A tyrosine sits in the middle of this site, on a strand, with isoleucines to one side and a rim of lysines, arginines and acidic residues around them. It belongs to TrmO, the tRNA (N6-threonylcarbamoyladenosine(37)-N6)-methyltransferase from the TACK group of archaea, and the binder is a nanobody. All structures and binding effects here are computed estimates that only experiment could confirm.

The target sequence, possibly a single domain of the enzyme, is: MSGVYEIRIKPIGVVRRKEVATYSLDILRMKEAYIEIFKDYRDAMYRIEDNKLLWILWYSHLAEHPKNFIIYPRGDKRRGKKGIFSTRSPSRPNNIMLSLVKLIKRIDNILIVKGIDAYDGSPVIDIKPYSNDLDNPEKVMNL

The starting nanobody is: EVQLVESGGGLVQAGGSLRLSCVASGITVGDHYMAWYRQPPGNERDWVATILDGFPFYADSVKGRFTVSRDNAKNTLYLQMNSLEPEDTATYYCWDINTDIWGQGTLVTVSS

Folding the sequences together gives this model.
């Protein structure tokens, strides 16, 4: 396939939580979760606790690879079809998920957060701070 | 008023074991995030272990040797320290993360 190449990404950490995978993702978002950052990346956490809001990029490792890119959202045929990029389905070409979380506390290499709907054991790919200059919906809509 | 009182420290030979206790008042340890830290002589306070909703987490230097646990009926946080080494010598502190209250500490000395 001409012009196609692979990009290699390694996890930087892992999501931990007590809630089981059989509960809805809405319930998981409402509960606290813990992000354990691997020791090789500990220096990247310098002053991370200065941030109240973080973007967590994580991998939906339990999701099946999609058979089709036009899907029924949440598997509900009554809702009509959408292209997968107009959904937040964990079953997507590269399984990359995005959560905006509240940072509650840092304990060494562990972040206590609220707002992530990842299952226990989900790999974390990257972390970015929320930036009011870059991420504020009102500012973006007024571009 | 929240108070945390550590106990169980003392002098122990290398290879030995100790169990530290942190008795809490003014909180319910089962409802709070709790941690153990230690301060070696002349050094800064280092993280040791944390228990979050029953999930234990450990510093690499103590993994496999130390176990954090709690007894909700006694409102007590424990640190079981096995295979102690001289570099484990420190004052050990209990910390209630939710209230940001620290105990006064208990001294552990590991002799070679």
């Amino acid at each position: 396939m001409s012009g196609v190449y692979e990009i290699r990404i390694k996890p930087i950490g892992v999501v931990r939580r007590k809630e089981v995978a059989t509960y809805s993702l809405d319930i998981l978002r409402m509960k606290e979760a813990y992000i354990e950052i691997f020791k090789d990346y500990r220096d990247a956490m310098y002053r991370i606790e200065d941030n109240k809001l973080l973007w967590i990029l994580w991998y939906s490792h339990l999701a099946e690879h999609p058979k089709n890119f036009i899907i029924y959202p949440r598997g509900d045929k009554r809702r009509g079809k959408k292209g997968i990029f107009s959904t937040r389905s964990p079953s997507r070409p590269n399984n990359i998920m995005l959560s905006l979380v509240k940072l509650i506390k840092r304990i060494d290499n562990i972040l206590i957060v609220k707002g992530i709907d990842a299952y226990d054991g989900s790999p974390v790919i990257d972390i970015k701070p929320y930036s009011n200059d870059l991420d504020n919906p009102e500012k973006v809509m007024n571009l | 008023e929240v108070q945390l009182v550590e106990s169980g420290g003392g002098l122990v030979q290398a290879g030995g074991s100790l169990r530290l206790s942190c008795v809490a008042s003014g909180i319910t340890v089962g409802d709070h995030y709790m941690a153990w830290y230690r301060q070696p002589p002349g050094n800064e306070r280092d993280w040791v272990a944390t228990i979050l909703d029953g999930f234990p987490f450990y510093a690499d230097s103590v993994k496999g040797r130390f176990t954090v646990s709690r007894d909700n009926a006694k409102n007590t946080l424990y640190l079981q320290m096995n295979s102690l080494e001289p570099e484990d010598t420190a004052t050990y502190y209990c910390w209630d993360i939710n209230t940001d209250i620290w105990g006064q500490g208990t001294l552990v000395t590991v002799s070679s």

Numbering runs sequentially along each chain and follows no antibody scheme. The central tyrosine is target Y34, which the nanobody approaches with L52, D53 and F57 of CDR2, while neighboring F55 lies against target R17 and K18. From CDR1, Y33 hydrogen-bonds to target E32. Framework W47, CDR2 T50 and CDR3 I97 gather around target I107, and framework D60 pairs with target K39. This design is the first reference, and each mutant is made from, and compared with, the best design so far.

The CDR2 mutation D53R reduces predicted binding. The aspartate forms a salt bridge with target K18 and a hydrogen bond to target Y34. The model cannot place the arginine mutant reliably, but the likely trouble is a positive charge facing the lysine that the aspartate used to pair with.

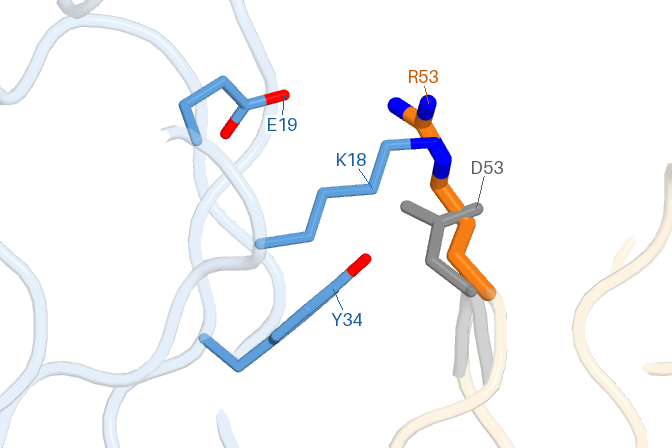
D53R laid onto the reference pose near target K18, E19 and Y34, with the old side chain gray, the new one orange and target residues blue. Only one of the repeated predictions is pictured each time, with dashes for its possible hydrogen bonds; a bond that most other predictions lack is treated as absent in the text.

With I97V in CDR3, the nanobody is more likely to bind, by the model. Valine keeps the isoleucine's contacts with target K105 and I107 using one carbon fewer. Nanobody Y33 now also reaches target I104 and K105, while nanobody W95 loses touch with K105. The shorter side chain may let this part of the interface settle more comfortably. This mutant becomes the reference.

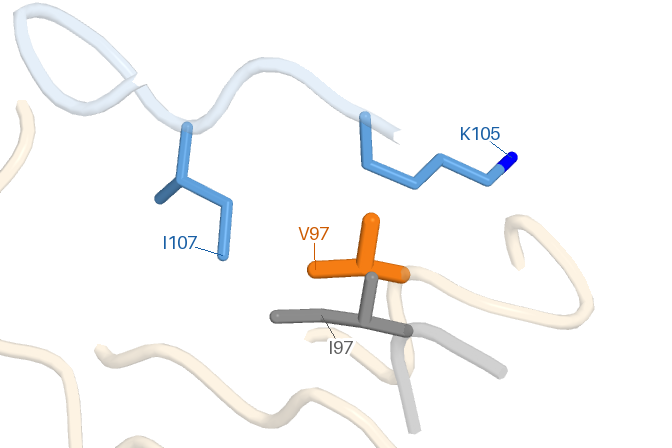
I97V with target K105 and I107.

Y33W, in CDR1, sharply reduces predicted binding. The tyrosine hydrogen-bonds to target E32 and nestles among I104, K105 and I112 of the target. No dependable pose emerges for the mutant, so we can only infer that the indole is too broad here and cannot reproduce the hydroxyl's bond. The tyrosine stays.

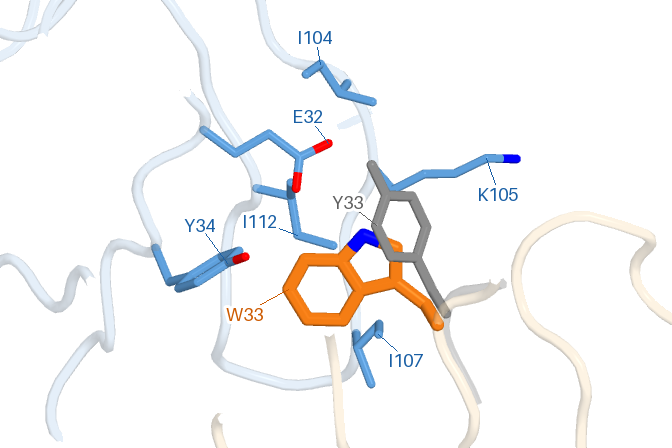
Y33W laid onto the reference pose among target E32, Y34, I104, K105, I107 and I112.

G54E leaves predicted binding essentially unchanged. Neither glycine nor glutamate at this CDR2 position makes lasting contact with the target. Nanobody Y33 slips away from target I104 and K105, apparently at little cost. The reference keeps its glycine.

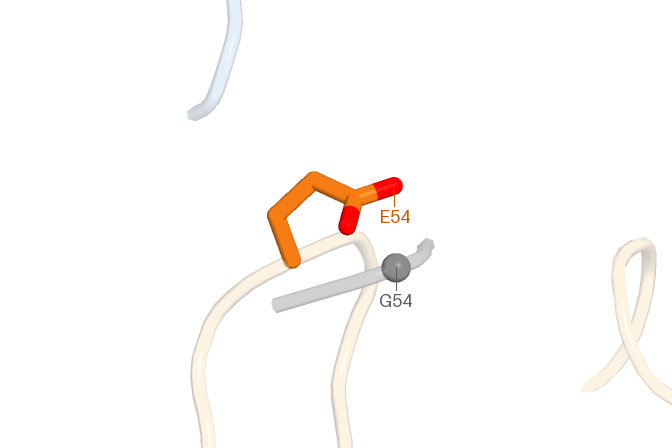
G54E, with no target residue near enough to draw.

The triple mutant Y33F/F55L/V97Y is much less likely to bind, by the model, and its position on the target is uncertain. Phenylalanine at 33 lacks the hydroxyl that bonds to target E32. Leucine at 55 replaces a ring that by now rests on target R16, and tyrosine at 97 brings a large ring to the spot where valine meets target K105 and I107. The lost bond and the added bulk are both plausible causes, but this mutant cannot separate the three changes.

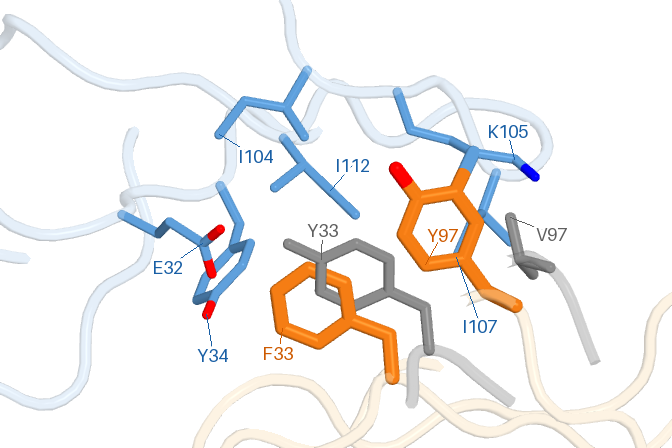
Y33F and V97Y with target E32, Y34, I104, K105, I107 and I112.

For L52W in CDR2, predicted binding drops steeply. The leucine lies against target Y34 and I112, in the hydrophobic middle of the site. Tryptophan is hydrophobic too, but probably too big for that space, and the model finds no convincing way to dock the mutant.

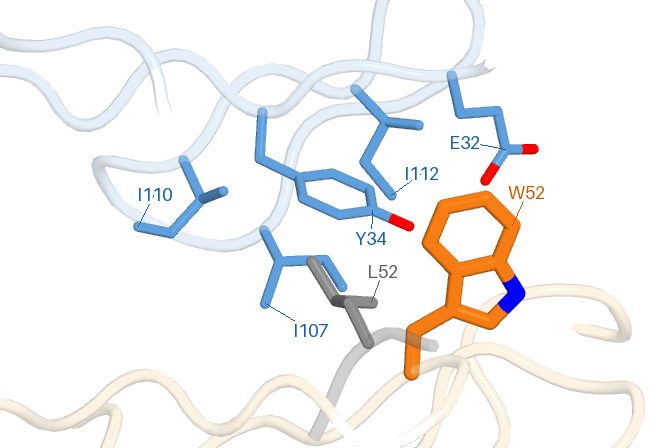
L52W laid onto the reference pose among target E32, Y34, I107, I110 and I112.

T28N makes no real difference to predicted binding. This CDR1 position stays clear of the target with either small polar side chain, and the reference is retained.

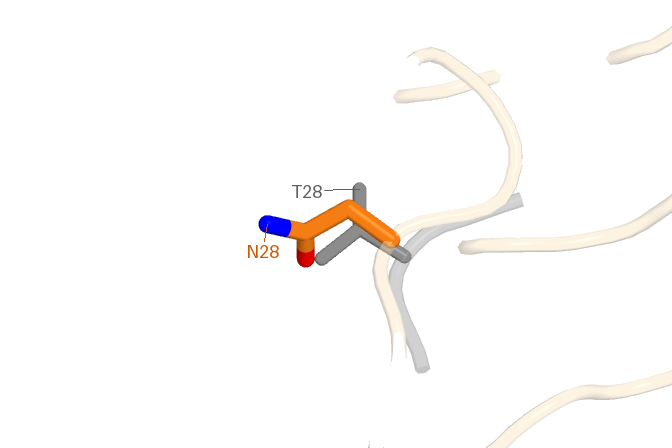
T28N, with no target residue within drawing range.

F57L makes the nanobody far less likely to bind, by the model. In the reference, this CDR2 ring spans target R16, Y34, E36 and I110. The mutant has no well-defined pose. Presumably leucine, smaller and without a flat face, cannot cover the same stretch of surface.

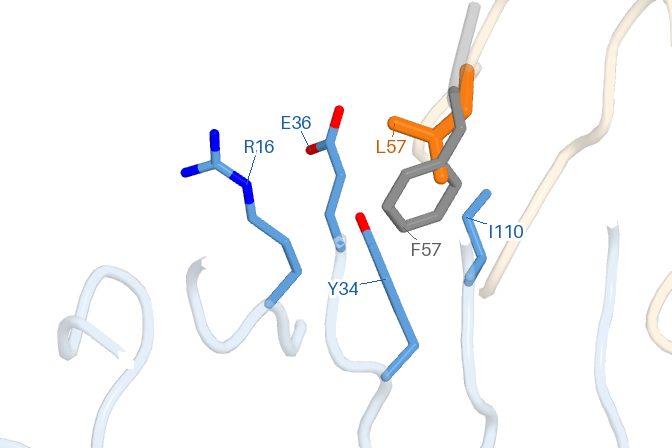
F57L with target R16, Y34, E36 and I110.

Combining T28N/F55L/P56L improves predicted binding. Where the phenylalanine at 55 touched target R16, the leucine touches R16, R17 and Y34; positions 28 and 56 remain off the target. Elsewhere, nanobody Y33 trades target I104 and K105 for packing and a hydrogen bond with target Y34, nanobody W95 regains target K105, and nanobody L52 loses target I112. The wider reach of L55 is an attractive explanation, since T28N alone was neutral, but removing the proline could also relax CDR2, so neither mutation can take the credit. All three pass into the new reference.

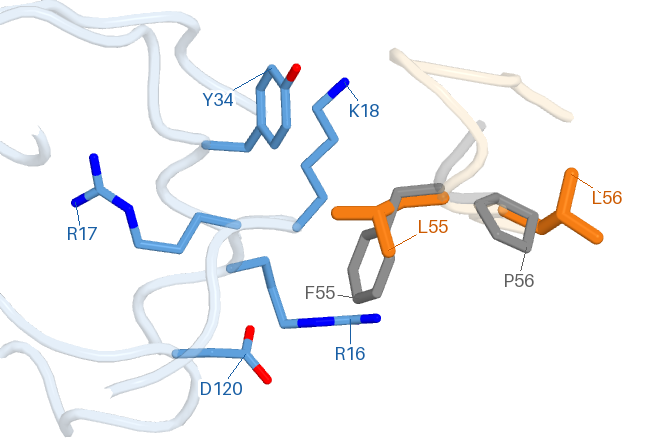
F55L and P56L with target R16, R17, K18, Y34 and D120.

On this background, G54E again has no appreciable effect on predicted binding. The glutamate finds no steady partner on the target. Next door, nanobody D53 recovers a hydrogen bond to target Y34 and is no longer close to the like charge of target E19. Both shifts look favorable, yet they bring no clear gain, and the mutation is not kept.

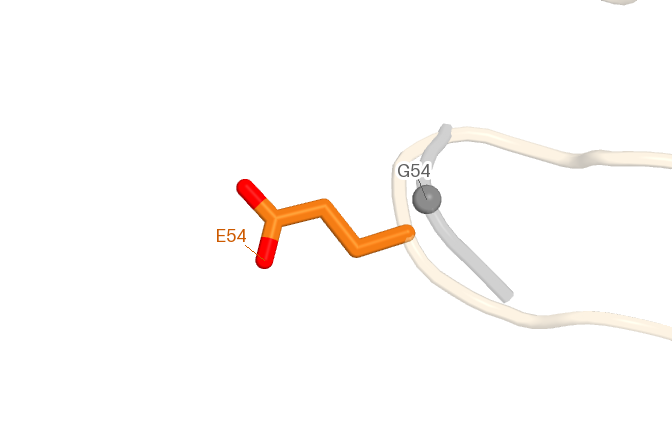
G54E in the updated reference, with no target residue close enough to show.

The CDR2 mutant Y58R is more likely to bind, by the model. Neither the tyrosine nor the arginine has a steady target contact, so any effect is probably indirect. Nanobody Y33 leaves target Y34 and returns to I104 and K105, nanobody L52 regains target I112, and nanobody W95 lets go of target K105. This largely reverses the shifts seen with the preceding improvement, so the contacts do not explain the gain. R58 joins the reference.

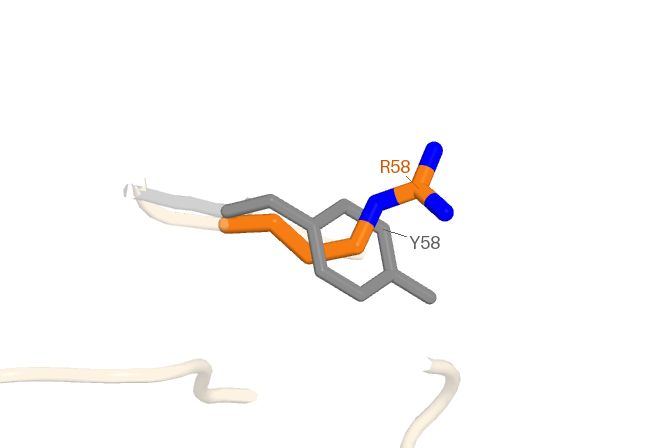
Y58R, with no target residue near enough to draw.

L52R greatly reduces predicted binding. The leucine's contacts with target Y34 and I112 give way to a complex the model cannot settle on. Arginine would push a long, charged side chain into a hydrophobic spot. Together with the tryptophan result, this suggests that the position needs something both compact and nonpolar.

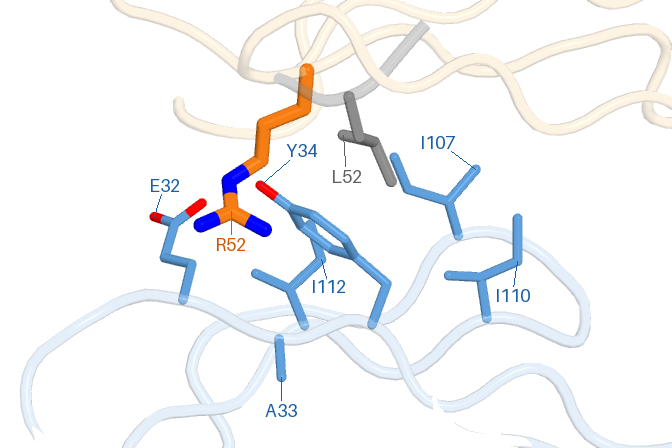
L52R laid onto the reference pose among target E32, A33, Y34, I107, I110 and I112.

Restoring the original CDR3 residue with V97I reduces predicted binding. Isoleucine touches target K105 and I107 just as valine does, and nanobody L52 even picks up a contact with target I107. The contacts offer no clear reason, but valine is now preferred on two backgrounds, which points to a tight limit on size. V97 stays.

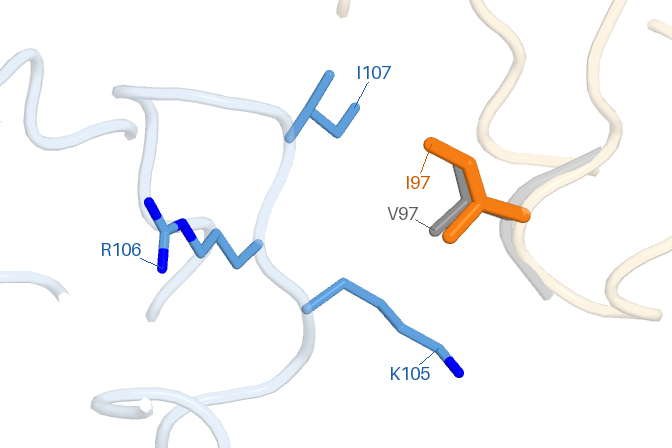
V97I with target K105, R106 and I107.

With L55I/F57Y/N98K, predicted binding is heavily reduced, and no trustworthy pose remains. Isoleucine moves the branch point of the side chain that lies against target R16, R17 and Y34. Tyrosine adds a hydroxyl to the ring bordered by target R16, Y34, E36 and I110. Lysine puts a positive charge in CDR3 where the asparagine grazes target K105. Any of these could do harm, and none is tested alone.

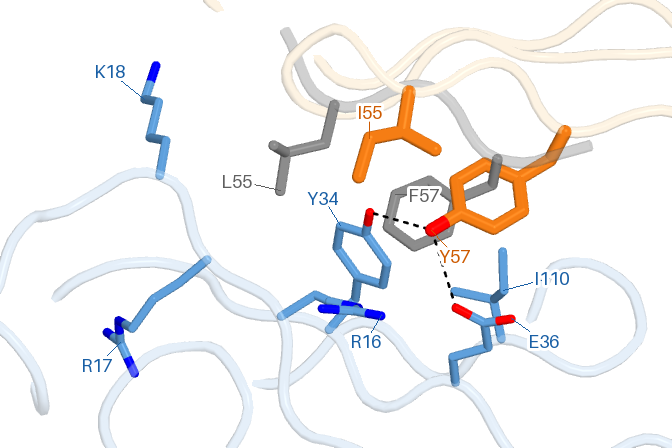
F57Y and L55I with target R16, R17, K18, Y34, E36 and I110.

N98G is less likely to bind than the reference, by the model. Glycine, like asparagine, only brushes target K105, so the contacts say little. One possibility is that glycine loosens CDR3 right beside V97. The asparagine is kept.

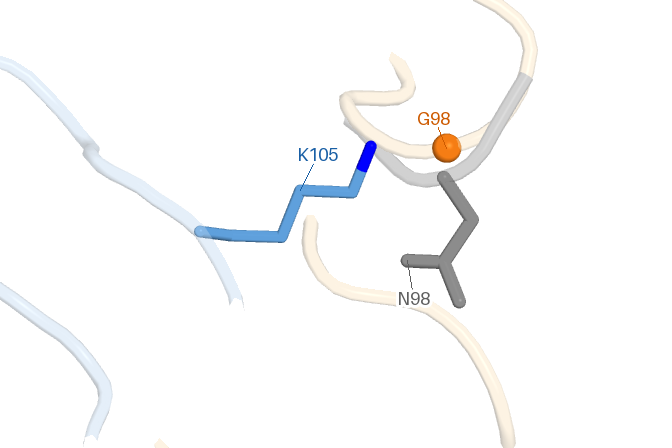
N98G with target K105.

When F57L is repeated on the current reference, predicted binding again falls a long way. The ring's contacts with target R16, Y34, E36 and I110 are at stake as before, and the mutant once more cannot be placed with assurance. The intervening CDR2 mutations do not appear to make the ring dispensable.

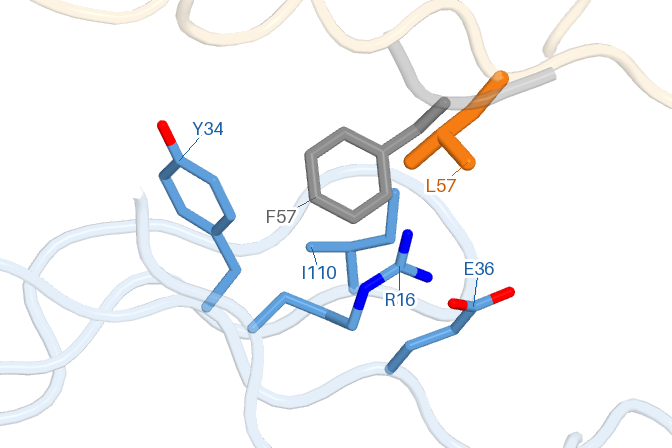
F57L in the current reference, with target R16, Y34, E36 and I110.

Y33W, also revisited, leaves the nanobody much less likely to bind, by the model. This time there is a pose to inspect. Tryptophan still lies against target E32, I104 and I112, but the hydrogen bond to E32 and the contact with target K105 are gone. A new contact between nanobody W95 and target I107 does not compensate. This supports the idea that tyrosine supplies both the right shape and a well-placed hydroxyl.

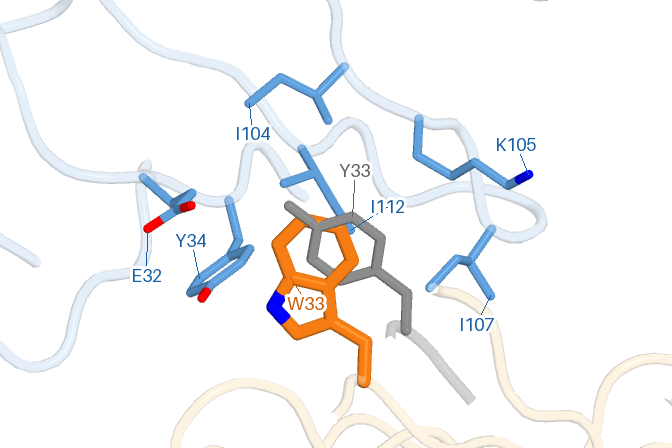
Y33W in the current reference, with target E32, Y34, I104, K105, I107 and I112.

The best design overall is the reference established by Y58R, carrying T28N/F55L/P56L/Y58R/I97V. Its predicted binding is greatly improved over the start, and the model is confident of its interface.

Its sequence is: EVQLVESGGGLVQAGGSLRLSCVASGINVGDHYMAWYRQPPGNERDWVATILDGLLFRADSVKGRFTVSRDNAKNTLYLQMNSLEPEDTATYYCWDVNTDIWGQGTLVTVSS

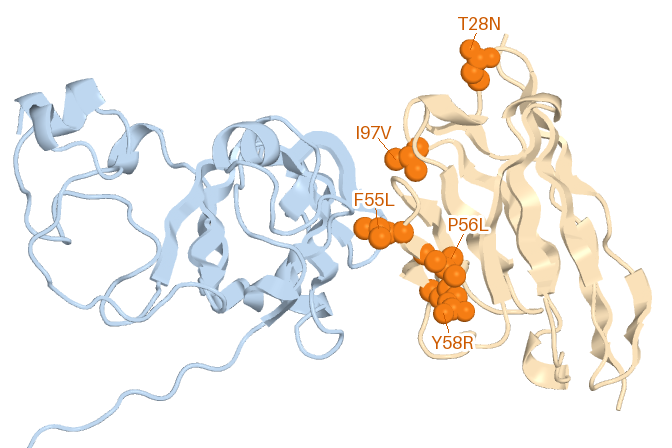
The whole final complex, with the target pale blue, the nanobody pale orange and the side chains that differ from the start as orange spheres.

The predictions favor a binder that covers target Y34 and the nearby isoleucines with closely sized side chains. On the nanobody, that means tyrosine at 33 to bond with target E32, a compact hydrophobe such as leucine at 52 against target Y34 and I112, phenylalanine at 57 across target R16, Y34, E36 and I110, and valine at 97 against target K105 and I107. Aspartate at 53 suits target K18, despite lying near target E19. Nanobody W47 and T50 also cover target I107, though neither was varied.

Leucines at 55 and 56 are favored as part of a combination, and arginine at 58 helps without steady contact, while the changes tried at 28 and 54 are neutral alone. The model argues against extra bulk at 33, 52 or 97, positive charge at 52 or 53, loss of the ring at 57, and glycine at 98.